The target is a putative transcriptional regulator of the XRE family from Ancylobacter, and the sequence used here may be only one domain of it.

Target sequence: MPIPGFLCQAARTLLNVSQAWLWHQAAVSKKTINDFENGFLEPSDEIIGRIRRALEAGGAQFVFGEDVLGVVVYRSNEEESLSSRSAKRRTR

The starting binder is a nanobody of 116 residues: QVQLVESGGGLVQPGGRLRLSCAASGFTFSSYIMQWYRQSPGTERELVAAIAPDGSRTDYGDSVKGRFTISRDNAKTTVYLEMNSLKPEDTATYYCSADRGSIEYWGRGTQVTVSS

Predicted structure:
């Protein structure tokens, strides 16, 4: 199921990764990622699929239910992200 | 101690060229995406170019495609920006950035001024 752009952005925030990281992992231009996340563009299902797979490989799990639409991360990914808080953190 | 030190900026006439360098130290350079951003006063910072850790993939801002080339030398821990056919609109402070997902480093910038 293709994810909406706002869930792509939410997943990146939960994973604490940049659009540059996603460009590299998904092989999708940074402009396309930015326009998708901001609602300016709906890429092809193939492009959205590459984005989703990269985010899932990074630790995101998308949730699609009758009354639920969202994204979560595993606790082990959360602990790793928290342990890196003493480094300079990315801002976007 | 992480450092990113940009050099190669200056004053140049329209149509001219410059080559920017960013020397990196204090981290495993070959595992980072390297980027160039630029910013003019009163504007938001904009992406100029990005290059994958192994150099296999690049991306460019629309306004610089075909004129600028990003490259990297992992042995020298240096990223480059070759700027050709420079225009007054390219006048900005150029920043080097290193990015590995959750970790991001920035240089202090180097000024490029394109004016007759």
């Amino acid at each position: 199921m293709p994810i909406p752009g706002f869930l792509c952005q939410a997943a990146r925030t939960l994973l604490n990764v940049s659009q540059a990281w996603l460009w590299h992992q998904a092989a999708v231009s940074k402009k396309t990622i930015n326009d998708f996340e901001n609602g300016f563009l709906e890429p092809s299902d193939e492009i959205i699929g590459r984005i989703r797979r990269a985010l899932e490989a990074g630790g995101a799990q998308f949730v699609f239910g009758e009354d639920v639409l969202g994204v979560v991360v595993y606790r082990s990914n959360e602990e790793e992200s928290l342990s890196s808080r003493s480094a300079k953190r990315r801002t976007r | 101690q992480v450092q990113l030190v940009e050099s190669g900026g200056g004053l140049v006439q329209p149509g001219g060229r410059l080559r920017l360098s960013c020397a990196a130290s204090g981290f495993t350079f070959s595992s980072y995406i390297m980027q160039w951003y630029r910013q003019s006063p009163g504007t938001e910072r904009e992406l100029v170019a990005a290059i994958a850790p192994d150099g296999s993939r690049t991306d460019y801002g629309d306004s610089v495609k075909g004129r600028f080339t990003i490259s990297r030398d992992n042995a020298k821990t240096t990223v480059y920006l070759e700027m050709n056919s420079l225009k007054p609109e390219d006048t900005a402070t150029y920043y080097c950035s290193a990015d590995r997902g959750s970790i991001e480093y920035w240089g202090r910038g180097t000024q490029v001024t394109v004016s007759s």

Both chains are numbered sequentially, without an antibody numbering scheme. The site comprises the target's helical residues A20, W23, H24 and K30 and the loop residues N16, S18, A27 and S29. Every structure and outcome below is a computed prediction, and none has been measured in the laboratory. Each design mutates the best nanobody so far, called the parent, and is compared with it.

## Positions 59 and 99

The first design changes D to N at position 59 and D to R at position 99. D59, in CDR2, lies against the target's W23 and S29 and hydrogen-bonds to its K30 backbone, while D99, in CDR3, hydrogen-bonds to target S18. The design ranks far lower, and no reliable complex emerges. Both mutations remove a carboxylate from a hydrogen bond, so either could be responsible.

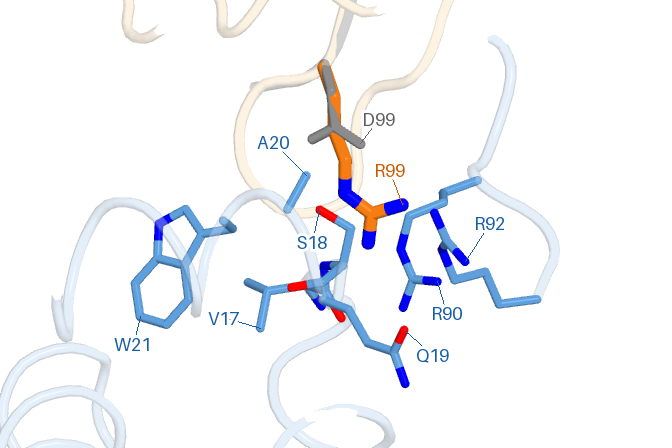
D to R at position 99, overlaid on the parent's pose near target S18, A20 and R90, with the old side chain gray, the new one orange and target residues blue. Throughout, dashed lines are the polar contacts of just the one model drawn; the description keeps to bonds found in a majority of the models.

## Positions 33, 53 and 101

Here I becomes Q at position 33, P becomes S at 53, and G becomes Y at 101. I33, in CDR1, rests on target A20, W23 and H24; P53 meets H24; and G101 grazes the target's N16 to S18 stretch and W21. Predicted binding is much worse, with no dependable pose. Polar replacements may weaken the nonpolar packing, or tyrosine may crowd the CDR3 loop.

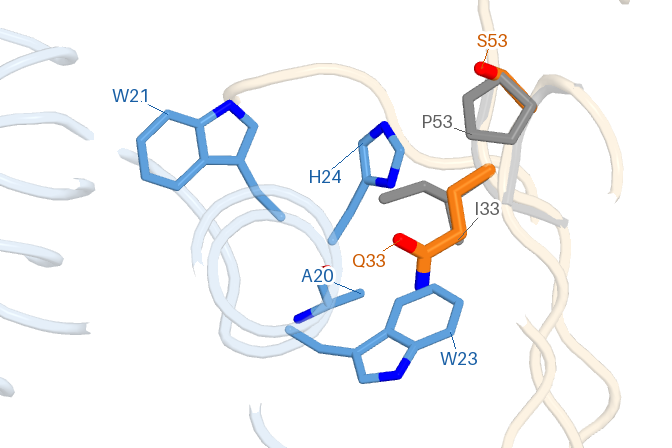
I to Q at 33 and P to S at 53, overlaid on the parent's pose beside target A20, W23 and H24.

## Positions 50, 57 and 103

The mutations are A to V at position 50, R to I at 57 and I to W at 103. A50 and R57 both contact target W23, and R57 also touches A27 and hydrogen-bonds to H24. I103 only brushes target K88. This design ranks lower. V50 and I57 still meet W23, W103 finds no lasting partner, and binder S102 gains a hydrogen bond to the target's N16 backbone. Losing the arginine's other contacts may contribute, but its effect is not isolated.

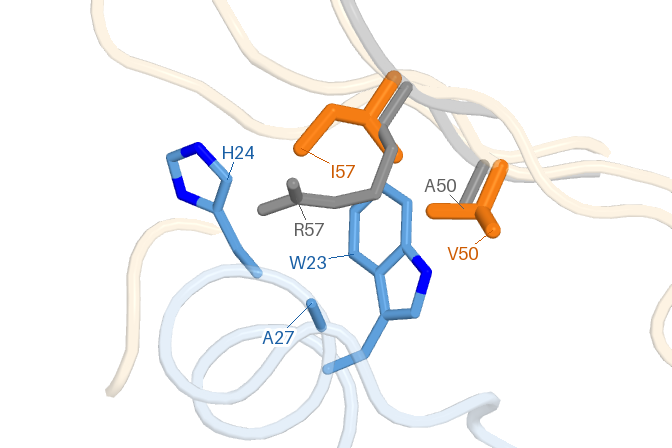
R to I at 57 and A to V at 50, with target W23, H24 and A27.

## Positions 57, 99 and 102

R changes to Y at position 57, D to G at 99 and S to G at 102. The old residues engage the target around W23 and H24, at S18, and at N16, respectively. The design is predicted to bind much worse and has no credible placement. Two new glycines strip CDR3 of contacting side chains and may also loosen it.

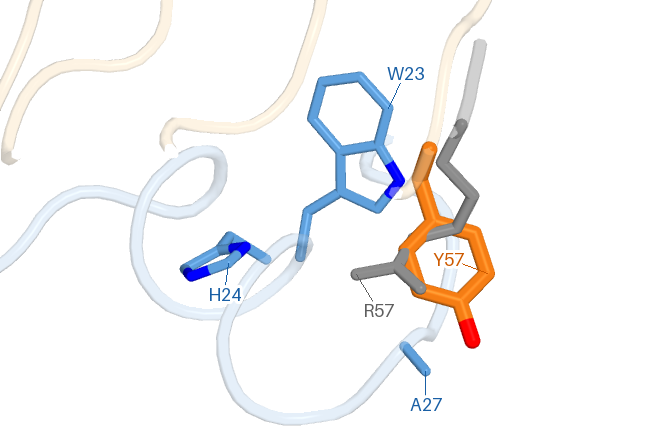
R to Y at 57, with target W23, H24 and A27.

## Positions 50, 53 and 101

This design takes A to R at position 50, P to E at 53 and G to W at 101, replacing residues that meet target W23, meet H24 and skim the S18 region. It ranks far below the parent, and its pose is uncertain. All three replacements are larger and two are charged, which may suit a closely packed aromatic surface poorly.

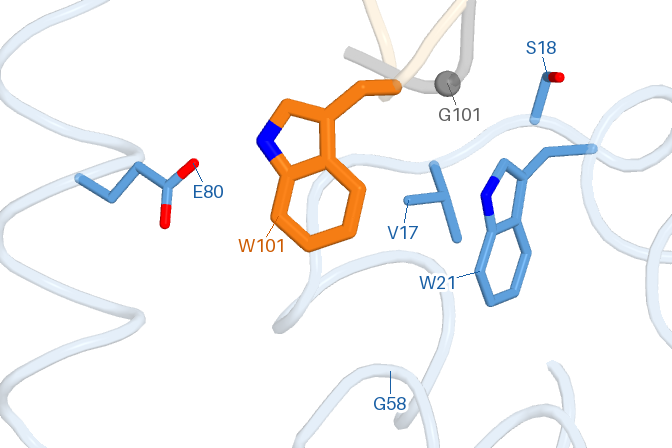
G to W at 101, overlaid on the parent's pose near target V17, S18 and W21.

## Positions 59, 101 and 102

D becomes S at position 59, G becomes A at 101, and S becomes G at 102. D59 bonds to the target's K30 backbone, G101 lies lightly against S18, and S102 touches N16. The ranking falls steeply, and the complex cannot be placed with confidence. Serine may be too short to reach K30, although the CDR3 mutations could matter as much.

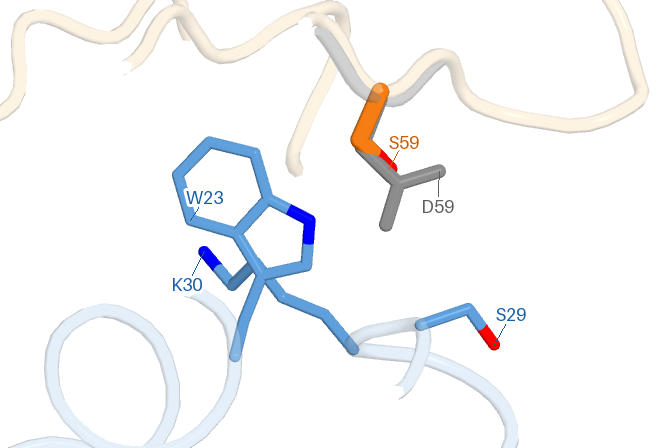
D to S at 59, overlaid on the parent's pose with target W23, S29 and K30.

## Position 99

A single mutation, D to M at position 99, replaces the partner of target S18. The design is predicted to bind much worse and yields no trustworthy pose. Methionine is uncharged and a poor hydrogen-bond acceptor, which suggests that the aspartate anchors the interface. Losing it may also account for the earlier designs carrying R or G here.

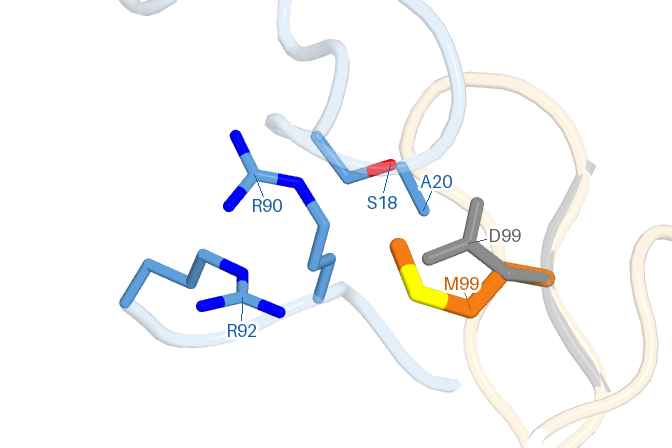
D to M at 99, overlaid on the parent's pose near target S18, A20 and R90.

## Positions 99 and 101

Next come D to Y at position 99 and G to T at 101, where the parent bonds to target S18 and grazes the loop around it. This pair ranks far lower, again without a reliable complex. Tyrosine can hydrogen-bond, but its hydroxyl probably lies too far out to replace the short carboxylate. The effect of threonine cannot be separated.

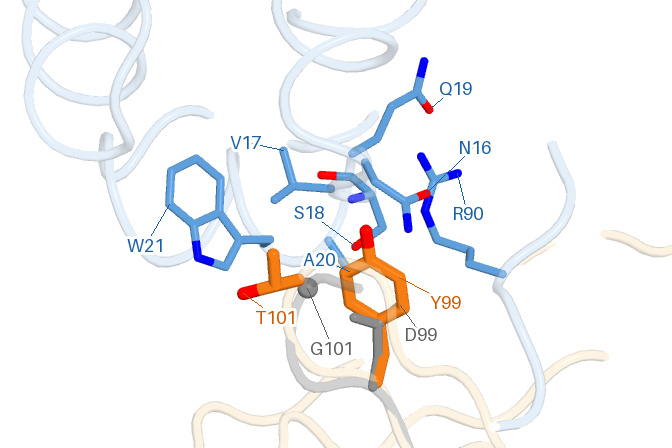
D to Y at 99 and G to T at 101, overlaid on the parent's pose by target V17, S18 and W21.

## Position 50

The only mutation is A to P at position 50, a residue lying against target W23. The design ranks higher and becomes the parent. P50 keeps that contact, while binder G101 gains two hydrogen bonds from its backbone to target S18, one to the backbone and one to the side chain. Binder Q35 and Y37 lose their bonds to target K30, and I33 leaves W23. Proline may slightly reseat the nanobody in favor of the S18 loop.

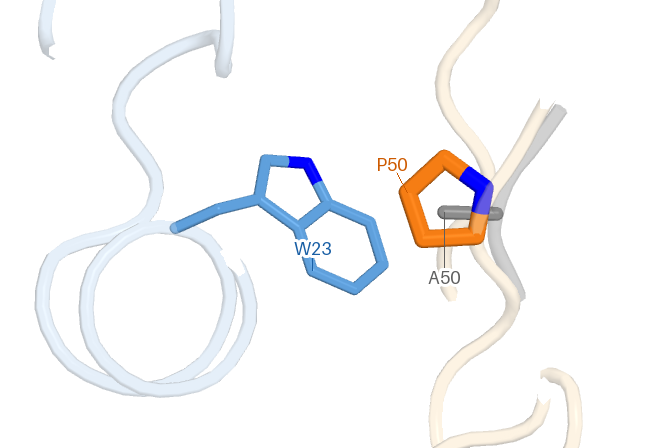
A to P at 50, with target W23.

## Positions 50, 52 and 57

P reverts to A at position 50, alongside A to N at 52 and R to L at 57. In the new parent, P50 and R57 contact target W23, R57 also bonds to its backbone, and A52 just reaches W23 and H24. Predicted binding is much worse. All three new residues lie against W23, and N52 also meets H24. The reversion may undo the earlier gain, or asparagine may fit poorly beside the rings.

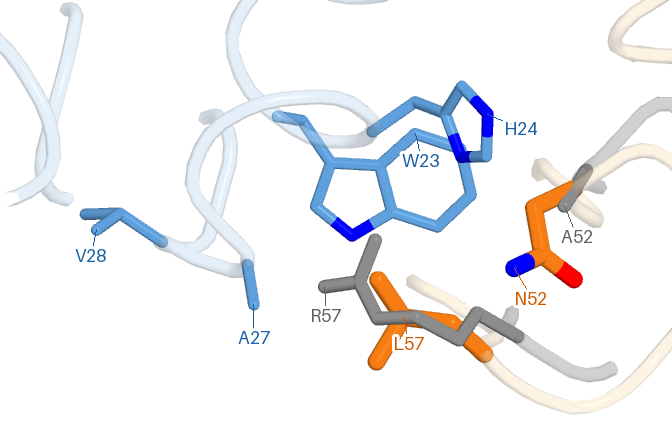
R to L at 57 and A to N at 52, with target W23, H24 and A27.

## Positions 57 and 99

R to K at position 57 is paired with D to M at 99, replacing hydrogen-bond partners of the target's W23 backbone and S18. The design ranks far lower and finds no convincing pose. M99 alone had this effect in the starting design, so little can be concluded about lysine.

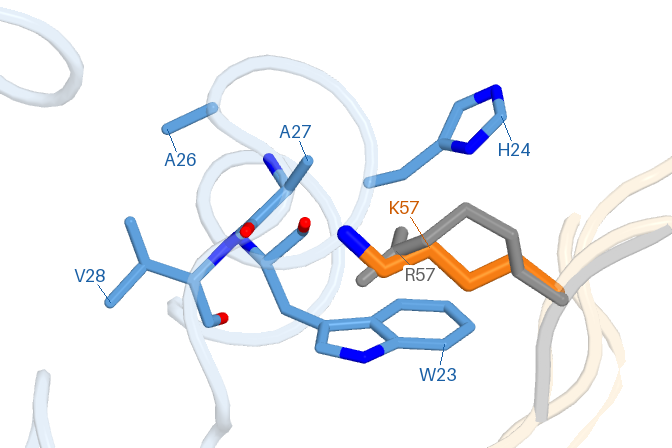
R to K at 57, overlaid on the parent's pose near target W23, H24 and A27.

## Positions 50, 57 and 59

The mutations are P to G at position 50, R to L at 57 and D to E at 59. All three old residues contact target W23; R57 and D59 also hydrogen-bond to it, and D59 bonds to the K30 backbone. The design is predicted to bind better, and all three mutations are carried forward.

L57 and E59 lie against W23, G50 scarcely reaches it, and binder I33 returns to it. E59 preserves the K30 bond. The gain comes despite losing a salt bridge from binder D62 to target K31 and the bond from G101 to the S18 side chain. The combination may fit the tryptophan better, but no single mutation can be credited, and L57 also appeared in a much poorer design.

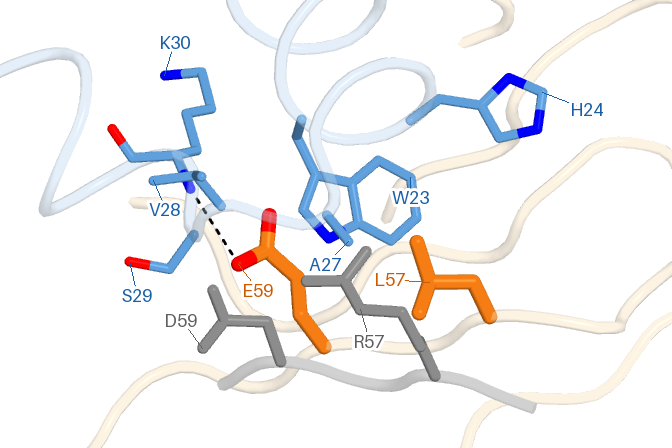
R to L at 57 and D to E at 59, with target W23, S29 and K30.

## Positions 35 and 101

Q changes to W at position 35 and G to M at 101. Q35 lightly touches target A20 and K30, while G101 pairs backbone to backbone with S18. The result ranks far lower, with no settled placement. Either large side chain could obstruct the close approach that this pairing requires.

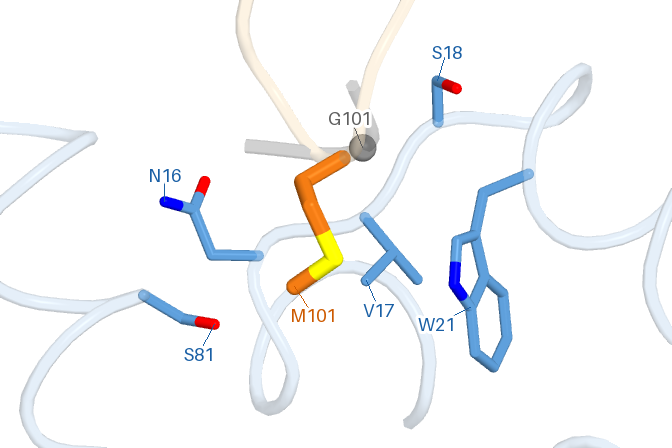
G to M at 101, with target V17, S18 and W21.

## Positions 52 and 102

This design carries A to G at position 52, which skims target W23 and H24, and S to Y at 102, which rests on N16. It is predicted to bind much worse. G52 stays in slight contact and Y102 only grazes N16 and S18, while binder L57 adds packing on H24 and E59 on S29 and K30. These contacts do not explain so large a fall.

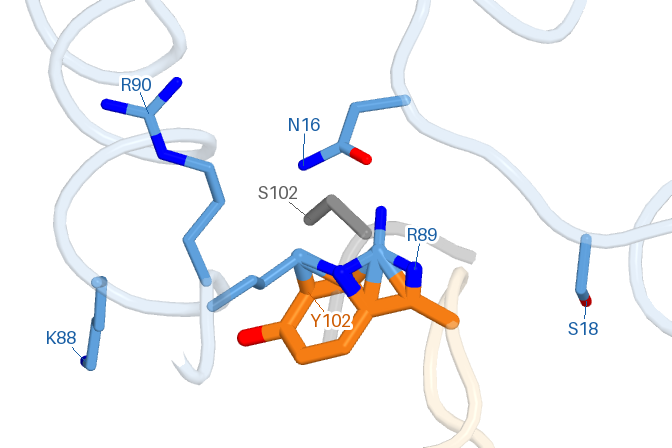
S to Y at 102, with target N16, S18 and R90.

## Position 58

T becomes V at position 58, at the fringe of target W23. The ranking is essentially unchanged, and the parent is retained. Valine has a similar shape and makes the same faint contact, so the threonine hydroxyl appears to contribute little.

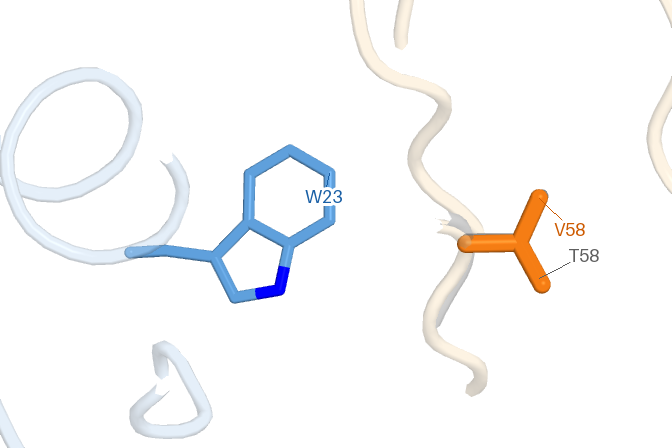
T to V at 58, beside target W23.

## Positions 101 and 103

G changes to Y at position 101, the backbone partner of target S18, and I to W at 103, which has no persistent target contact. The design ranks far lower. The nanobody shifts, with Y101 against target V17 and W21 and W103 against R89. The backbone pairing is gone, and the new aromatic contacts apparently do not compensate.

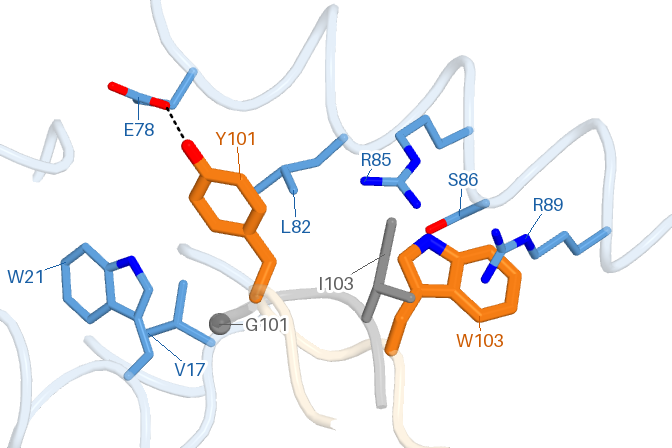
G to Y at 101 and I to W at 103, with target V17, W21 and R89.

## Positions 58 and 100

T to V at position 58 is combined with R to S at 100. T58 grazes target W23, and R100 has no stable partner on the target. This design ranks higher and becomes the parent. Neither position gains a contact, and binder S102 loosens from target N16. Since V58 alone made no real difference, the gain probably comes from S100, alone or with V58. The contacts offer no explanation, though removing a positive charge might help near the target's arginine-rich tail.

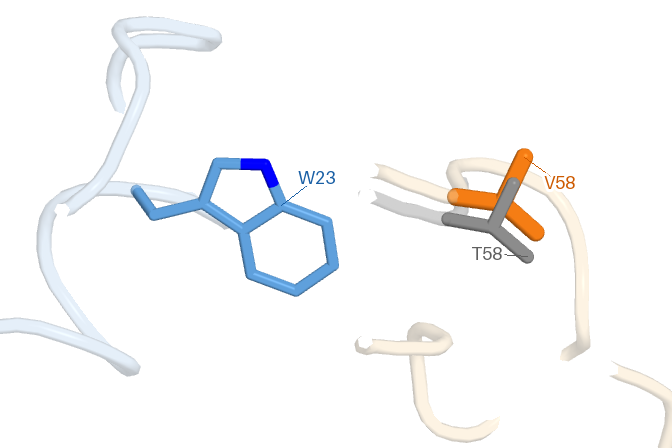
T to V at 58, with target W23.

## Positions 53, 102 and 104

P becomes G at position 53, S becomes P at 102, and E becomes Q at 104. P53 sits against target H24, S102 brushes N16 and R90, and E104 brushes R90. Predicted binding is much worse. G53 loses H24, while P102 and Q104 make only faint contact with target N16 and T91. The lost packing is a plausible cause, as is proline constraining the loop beside G101.

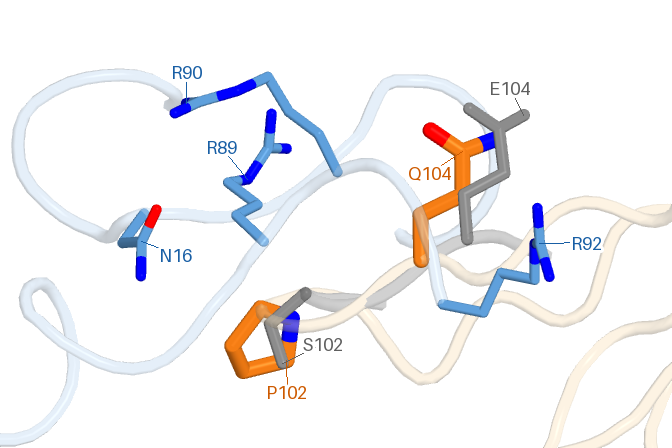
S to P at 102 and E to Q at 104, with target N16, R89 and R90.

## What the target favors

The best design differs from the start by A to G at position 50, R to L at 57, T to V at 58, D to E at 59 and R to S at 100. It ranks far higher than the starting nanobody, and its interface is predicted with confidence.

Final sequence: QVQLVESGGGLVQPGGRLRLSCAASGFTFSSYIMQWYRQSPGTERELVAGIAPDGSLVEYGDSVKGRFTISRDNAKTTVYLEMNSLKPEDTATYYCSADSGSIEYWGRGTQVTVSS

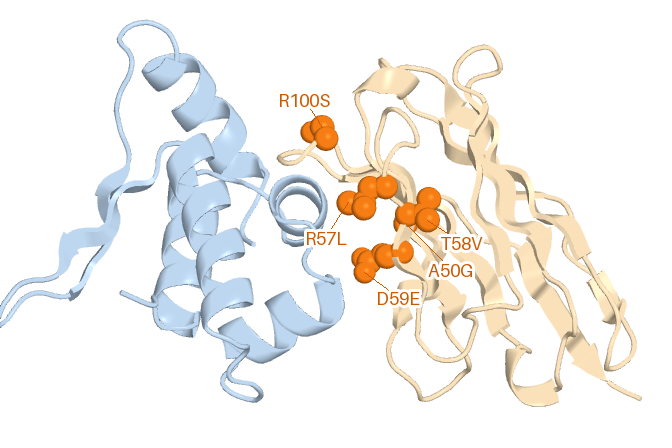
The final complex, with the target pale blue, the binder pale orange and side chains that differ from the start as orange spheres.

The predictions favor nonpolar binder residues around the target's helical patch: I33 over A20, W23 and H24, L57 on W23, and the compact A52 and P53 on H24. Framework L47 lies against target K30, and an acidic side chain at position 59, glutamate in the best design, bonds to the K30 backbone. Position 50 accommodates proline or, with L57 and E59, glycine.

At target S18, the predictions favor aspartate at binder position 99 and glycine at 101, which bonds through its backbone. Beside them, serine appears preferable to arginine at 100. The clearest thing to avoid is replacing D99. Any side chain at 101, bulky aromatics in CDR3 and replacements of P53 or S102 also accompany lower rankings, though always alongside other mutations.